The target is a zinc-finger-containing protein from Gammaproteobacteria.

Target sequence: MSAFTLRPTCRLAPLADKPLRDSRNRCKKPFERIWRDGLMSRADAYAWLAKQLGLSAAECHFGLFDVDRCERAKRICDQYLEAIYTSSARWG

Starting nanobody, numbered sequentially along the chain: QVQLVESGGGLVQAGGSLRLSCAASGSILSGAVVGWYRQAPGKQREVVATSISPRRINYADSVKGRFTISRDNDKNTVDLQMNNLKPEDTADYYCRADVPIPAGIVPEYWGQGTQVTVSS

In silico complex, binder last:
């Protein structure tokens, strides 16, 4: 590692910094819609998301997500919501 | 590979009731669109009931108030309670599930059907 490698700053930032907080808020919104709309139970939504991300249940907590994982989670949830509502419109 | 298996069809007198059940292989119905279609002889297949979620349900006008769809995600089943049956309800009844997978792909799966015959 070169002298320019930055160390993690979690000890120096007792609250998540703004980009991380923003990423977590952005990915939580579509995820919460999955169970608030009743498409899955809350427990099923967490198990599903963990599986989609390749995480254990213990790892699948938004407070543990870095920015990259938040963005992947958001994409996964947005794709699911679009897919389910597009699918349901084709019945009939 | 998802498999759907219907059961509960049979012969019933007009005014009677039947309960159809659709069992899915694996735990796939949570988060899926599920429902029932029917096809009477000489007619096109028509939607009977669609459950987008346990609380978001649509019924065909011809069955509203008589048929009730429900699902049990723990048992991985979707049922159709059919009350006050009429001869025009005679048909093959099919279970359908649209199961989202990654990349926005939504495979649709169909059961083999169960016959319902309503006699006068």
């Amino acid at each position: 590692m070169s002298a320019f490698t930055l160390r993690p700053t979690c000890r120096l930032a007792p609250l998540a910094d703004k980009p991380l907080r923003d990423s977590r808020n952005r990915c939580k919104k579509p995820f919460e819609r999955i169970w608030r709309d009743g498409l899955m139970s809350r427990a099923d939504a967490y198990a599903w998301l963990a599986k989609q991300l390749g995480l254990s249940a213990a790892e699948c907590h938004f407070g543990l997500f870095d920015v990259d994982r938040c963005e992947r989670a958001k994409r996964i949830c947005d794709q699911y919501l679009e897919a389910i509502y597009t699918s349901s419109a084709r019945w009939g | 590979q998802v498999q759907l298996v219907e059961s509960g069809g049979g012969l019933v007198q007009a005014g009677g009731s039947l309960r159809l059940s659709c069992a899915a292989s694996g735990s796939i119905l949570s988060g899926a669109v599920v429902g029932w279609y029917r096809q009477a002889p000489g007619k096109q297949r028509e939607v009977v009931a669609t459950s987008i979620s346990p609380r978001r349900i649509n019924y065909a006008d011809s069955v509203k108030g008589r048929f009730t769809i429900s699902r049990d995600n723990d048992k991985n089943t979707v049922d159709l309670q059919m009350n006050n049956l009429k001869p025009e309800d005679t048909a093959d009844y099919y279970c359908r599930a649209d199961v989202p997978i990654p990349a926005g792909i939504v495979p649709e799966y169909w059961g083999q059907g169960t016959q319902v015959t309503v006699s006068s």

Every structure and every effect on binding described here comes from computation, not experiment.

The first variant, V33I/R56L, is likely a tighter binder than the starting design. In CDR1, I33 keeps valine's packing against target I84, S88 and W91, and its extra carbon also reaches S87. In CDR2, L56 gives up arginine's salt bridge to target D37 and hydrogen bond to Y85, and only grazes Y85. Better packing at 33 may outweigh those losses, though neither edit is tested alone. This pair becomes the baseline.

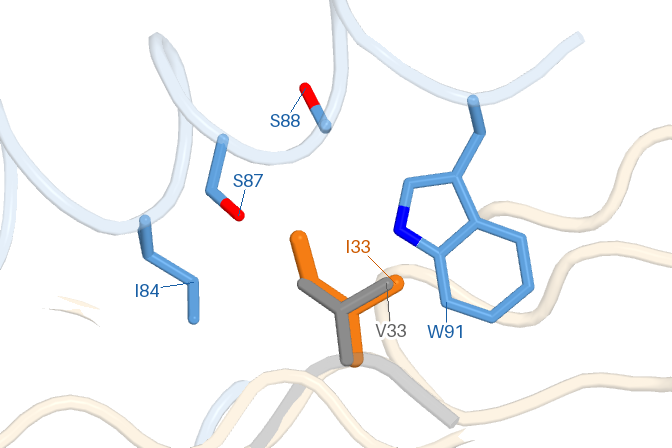
Binder edit V33I beside target I84, S87, S88 and W91, with the old side chain gray, the new one orange and target residues blue. These views use one predicted model apiece and draw its polar contacts as dashes; only those that persist from model to model count as bonds in the text.

V34Y/R96S weakens predicted binding sharply. In the baseline, V34 in CDR1 brushes target W91, while R96 in CDR3 packs against it. The variant cannot be placed reliably on the target, so its contacts are unknown. Serine may be too short to cover the indole, or tyrosine too bulky for its surroundings.

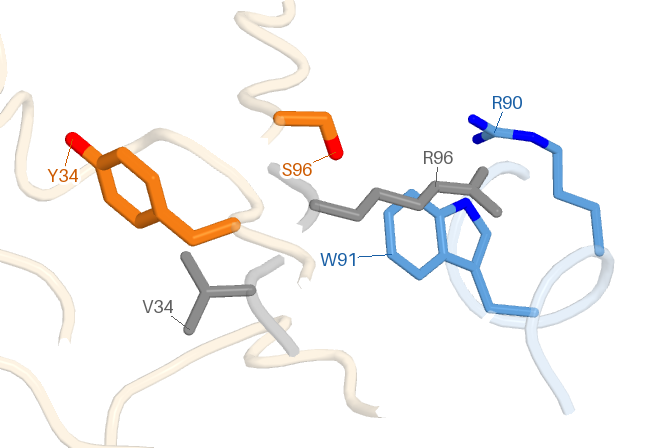
Binder edits V34Y and R96S with target R90 and W91.

G35L is predicted to be a much weaker binder than the baseline, and also yields no trustworthy complex. G35 in CDR1 lies at the edge of target W91. Having no side chain, it probably leaves room for the ring that leucine would take up.

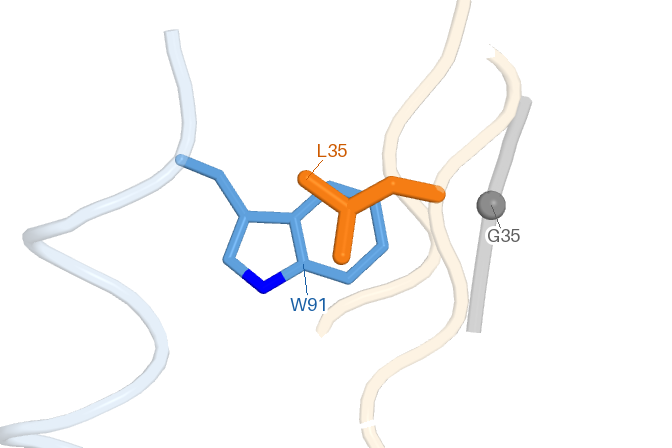
Binder edit G35L near target W91, with the variant laid onto the baseline pose.

S30M/I52N is expected to lower affinity. In CDR1, M30 trades a hydrogen bond to target D44 for packing on D44 and W48. In CDR2, N52 trades packing on target S88 for a hydrogen bond to the I84 backbone. Elsewhere, binder L56, G102's predecessor aside, 

Elsewhere, binder L56, P102 and G104 gain contacts, but I33 loses target S88, and framework residues Y37 and V47 let go of the target's terminal G92. The binder seems to shift at the expense of its hold on that terminus.

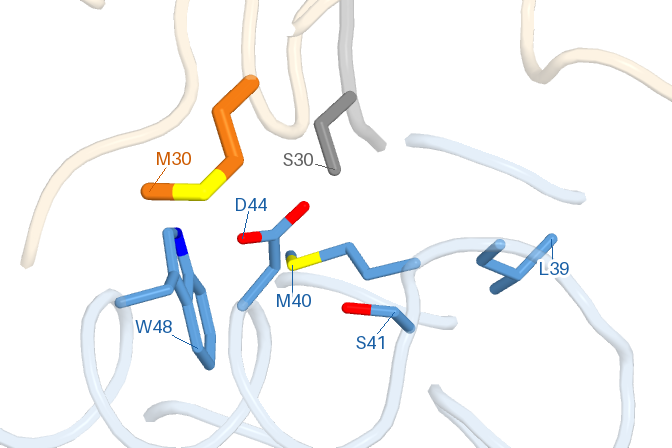
Binder edit S30M with target L39, M40, S41, D44 and W48.

The G31I/R96M variant is modelled as far weaker than the baseline, with no dependable binding geometry. The backbone of G31 in CDR1 normally hydrogen-bonds to the backbone of target L39 and to Y80, a close approach that a branched side chain could obstruct. Methionine also removes the charge at binder position 96, beside target W91, so the cause remains ambiguous.

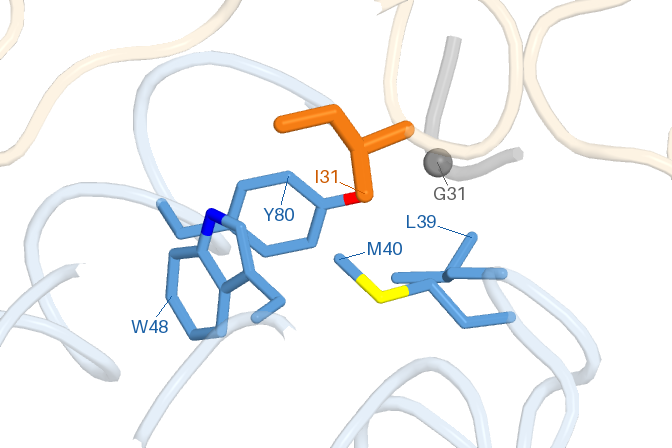
Binder edit G31I with target L39, M40, W48 and Y80.

Introduced into the baseline, S30G loosens predicted binding. The hydrogen bond to target D44 disappears, and glycine makes no lasting contact in its place. As a lone edit, it suggests that the serine hydroxyl is a useful partner for the carboxylate, although added loop flexibility could also matter.

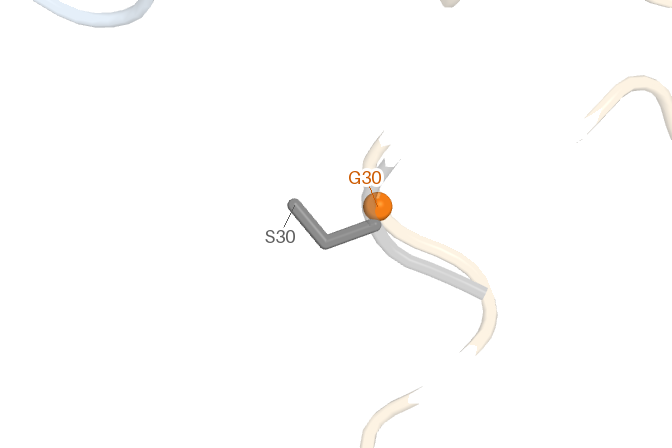
Binder edit S30G, with the baseline laid onto the new pose and no target residue close enough to draw.

I33F/P102H likely binds far more loosely than the baseline. F33 touches the same four target residues as isoleucine, and position 102 in CDR3 still only skims target Q52. However, binder Y37 loses its hydrogen bond to target G92, binder P100 leaves I84, and binder R96 comes close to the like charge of target R90. Binder A103 does pick up target I76. The larger ring at 33 may be wedging the surfaces out of register, but the histidine could contribute.

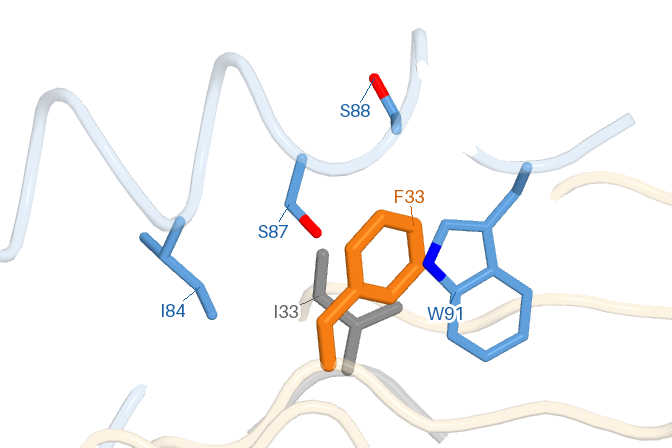
Binder edit I33F with target I84, S87, S88 and W91.

I33N/V106E weakens binding in the model. N33 hydrogen-bonds to target S87 and stays against W91, but no longer packs on I84 or S88. In CDR3, V106 lay against target A83 and S87, whereas glutamate finds no stable partner. Despite new packing by binder I52 and P102, this largely nonpolar helix face appears to prefer aliphatic side chains at one or both sites.

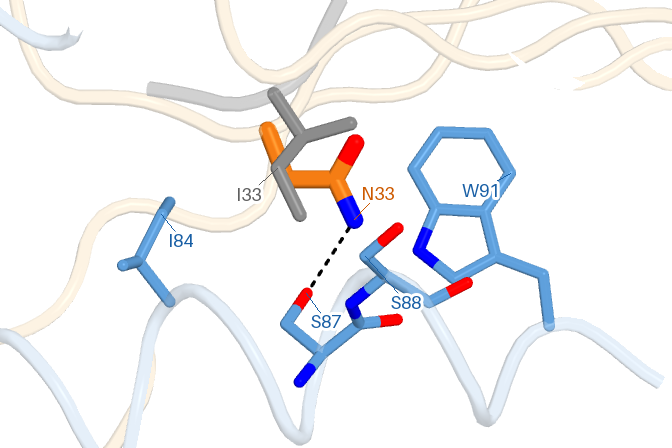
Binder edit I33N with target I84, S87, S88 and W91.

R96K is predicted to bind about as well as the baseline. Lysine packs on target W91 as arginine does, and both offer a long aliphatic stem and a positive charge, features that suit an indole ring. The baseline keeps arginine.

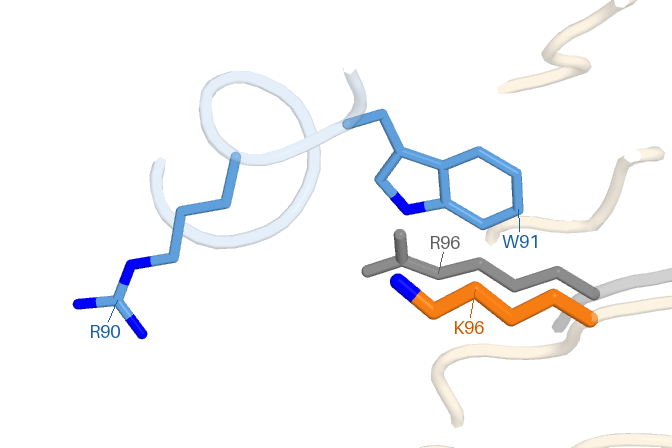
Binder edit R96K with target R90 and W91.

P102G is expected to raise affinity. Proline and glycine both make only glancing contact with target Q52, so the contacts do not explain the gain. Removing the proline ring may let CDR3 settle more comfortably. P102G joins V33I/R56L in the baseline.

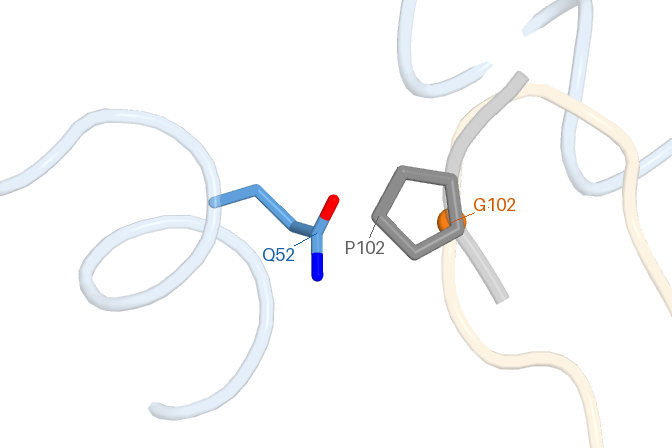
Binder edit P102G with target Q52.

The P100I/A103Y variant comes out much weaker than this baseline in predicted binding. In CDR3, I100 retains proline's packing on target Y80 and I84 and adds A83, while Y103, like alanine, hardly reaches target Q79. Binder I52 gains target I84, but binder V106 loses both A83 and S87. The edits may reshape the loop, with P100 perhaps needed to hold it against the helix.

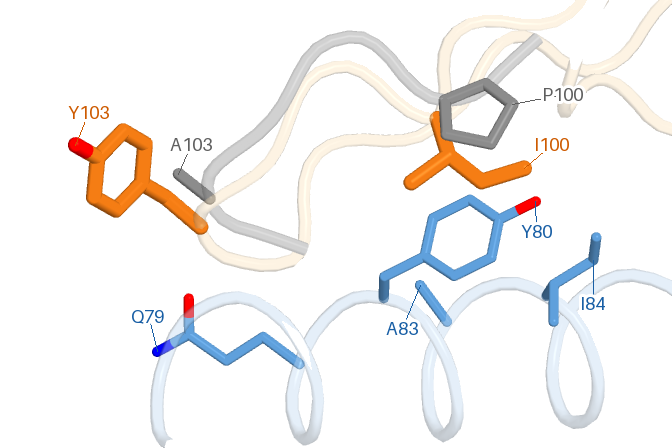
Binder edits P100I and A103Y with target Q79, Y80, A83 and I84.

Placed in the baseline, L56K leaves predicted binding about where it is. Leucine only brushes target D37 and Y85, while lysine restores the salt bridge and hydrogen bond that the original arginine made. These bonds may barely repay the cost of desolvating and ordering a long charged side chain, which would also fit the tolerance of R56L. Leucine stays.

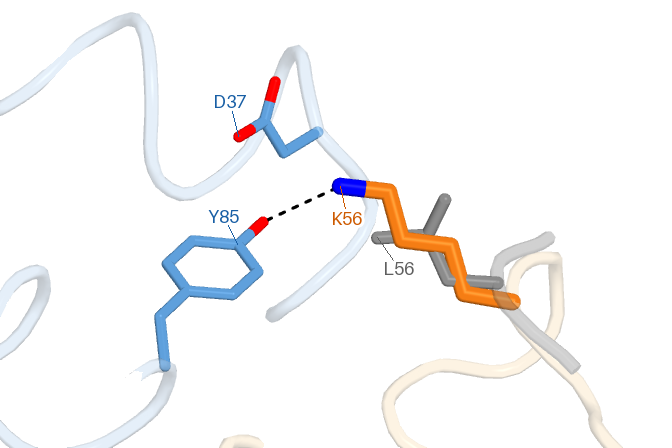
Binder edit L56K with target D37 and Y85.

G35W likely binds far more loosely than the baseline, and no convincing complex emerges. As with leucine, a bulky side chain replaces the glycine bordering target W91. Both results suggest that this space needs to stay open, whether for the target's ring or for the nanobody's own packing.

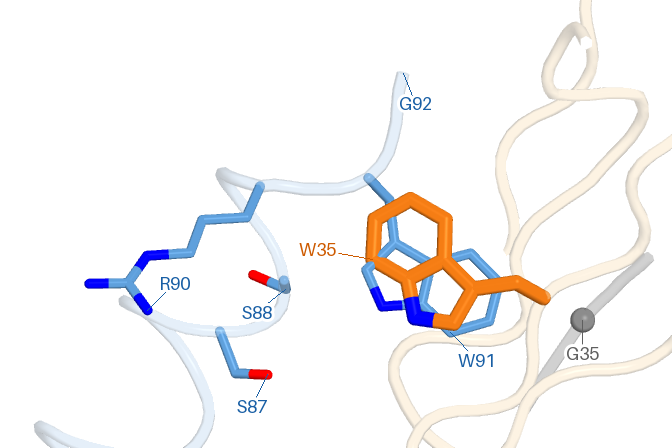
Binder edit G35W near target S87, S88, R90, W91 and G92, with the variant laid onto the baseline pose.

S53T/P54L strengthens predicted binding. In CDR2, T53 keeps serine's packing on target G38 and L39, adds D37, and hydrogen-bonds to the D37 backbone. P54 scarcely met target G38, whereas L54 packs on it and forms a backbone-to-backbone hydrogen bond. Unlike proline, leucine has an amide hydrogen to donate, which plausibly helps CDR2 pair with this target loop. The two edits cannot be credited separately, and both enter the baseline.

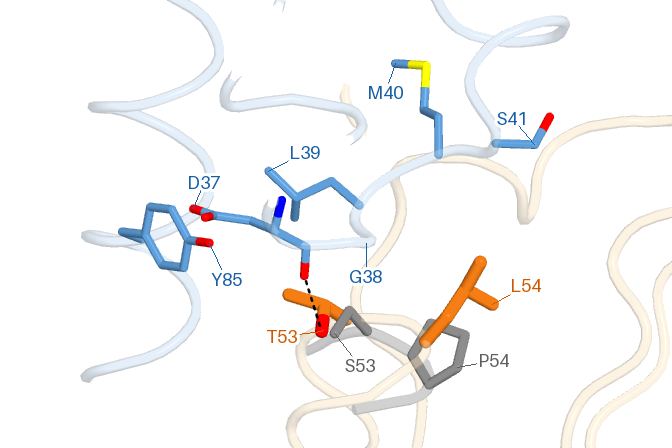
Binder edits S53T and P54L with target D37, G38, L39, M40, S41 and Y85.

T50Y/R96G is a far weaker binder than the baseline, according to the prediction. Y50 in CDR2 packs on target W91 as threonine does, but G96 all but loses the ring. Binder V47 moves from target G92 to W91, and binder Y37 loses its bond to G92. A new salt bridge from binder E108 to target R90 evidently does not compensate. Adding bulk at one site and removing it at another probably distorts the pocket around W91.

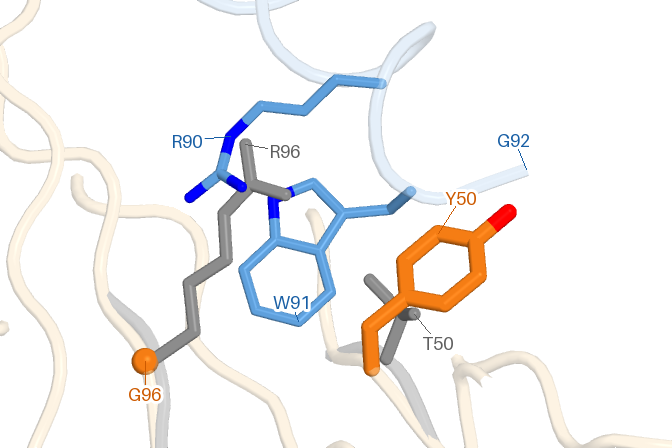
Binder edits T50Y and R96G with target R90, W91 and G92.

R96I/A103N is expected to lower affinity greatly. I96 still packs on target W91, and N103 remains marginal to target Q79. Yet binder Y37 and V47 both lose target G92, and binder I52 loses Y85. Simply touching W91 may not be enough: a long, positive side chain could be what seats the target's terminus, though the edit at 103 cannot be excluded as the cause.

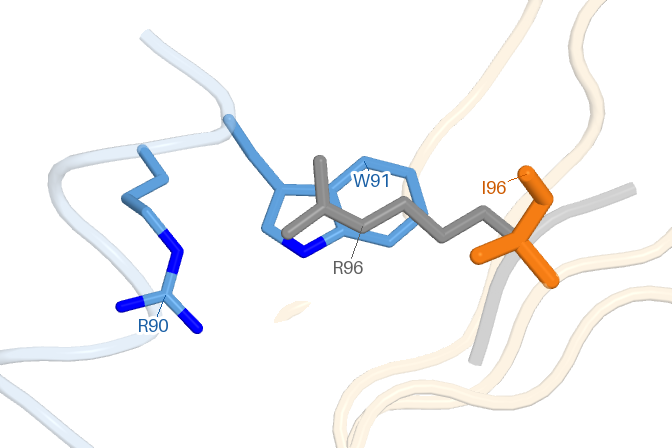
Binder edit R96I with target R90 and W91.

The best design is V33I/S53T/P54L/R56L/P102G. It is predicted to bind far better than the starting nanobody, and its interface is modelled with confidence.

Final sequence: QVQLVESGGGLVQAGGSLRLSCAASGSILSGAIVGWYRQAPGKQREVVATSITLRLINYADSVKGRFTISRDNDKNTVDLQMNNLKPEDTADYYCRADVPIGAGIVPEYWGQGTQVTVSS

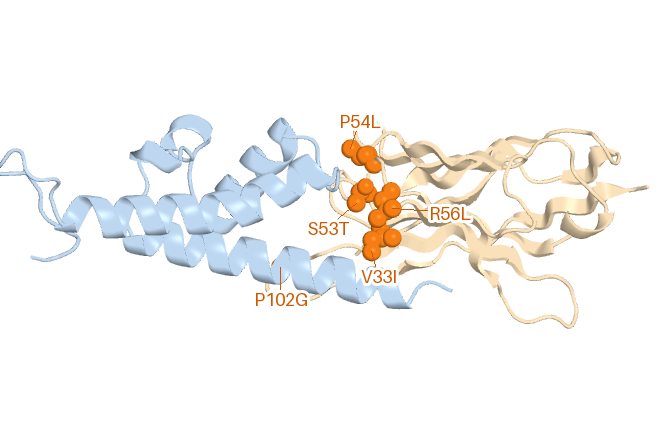
The whole final complex, with the target pale blue, the binder pale orange and the side chains that differ from the start as orange spheres.

The predictions favor a binder that encloses the target's terminal W91 and G92. Binder I33, Y37, T50, R96 and D98 surround the tryptophan, D98 hydrogen-bonds to it and to S87, and Y37 and V47 hold G92. Position 35 is best left as glycine, and 96 as arginine or lysine, although every other replacement at 96 comes with a second edit.

Along the target helix from Y80 to S88, the models favor compact nonpolar side chains: I33, I52, P100 and V106, with flexible glycine at nearby binder position 102. Around the target's loop, they favor hydrogen bonds, from binder S30 to D44, G31 to L39, T53 to D37, L54 to G38 and, in the final complex, R55 to the R36 backbone. A salt bridge from binder position 56 appears optional. The changes to avoid are bulk at 35, loss of the hydroxyl at 30 and, less certainly, a large side chain at 31, an aromatic or polar one at 33, and anything that pulls the framework away from target G92.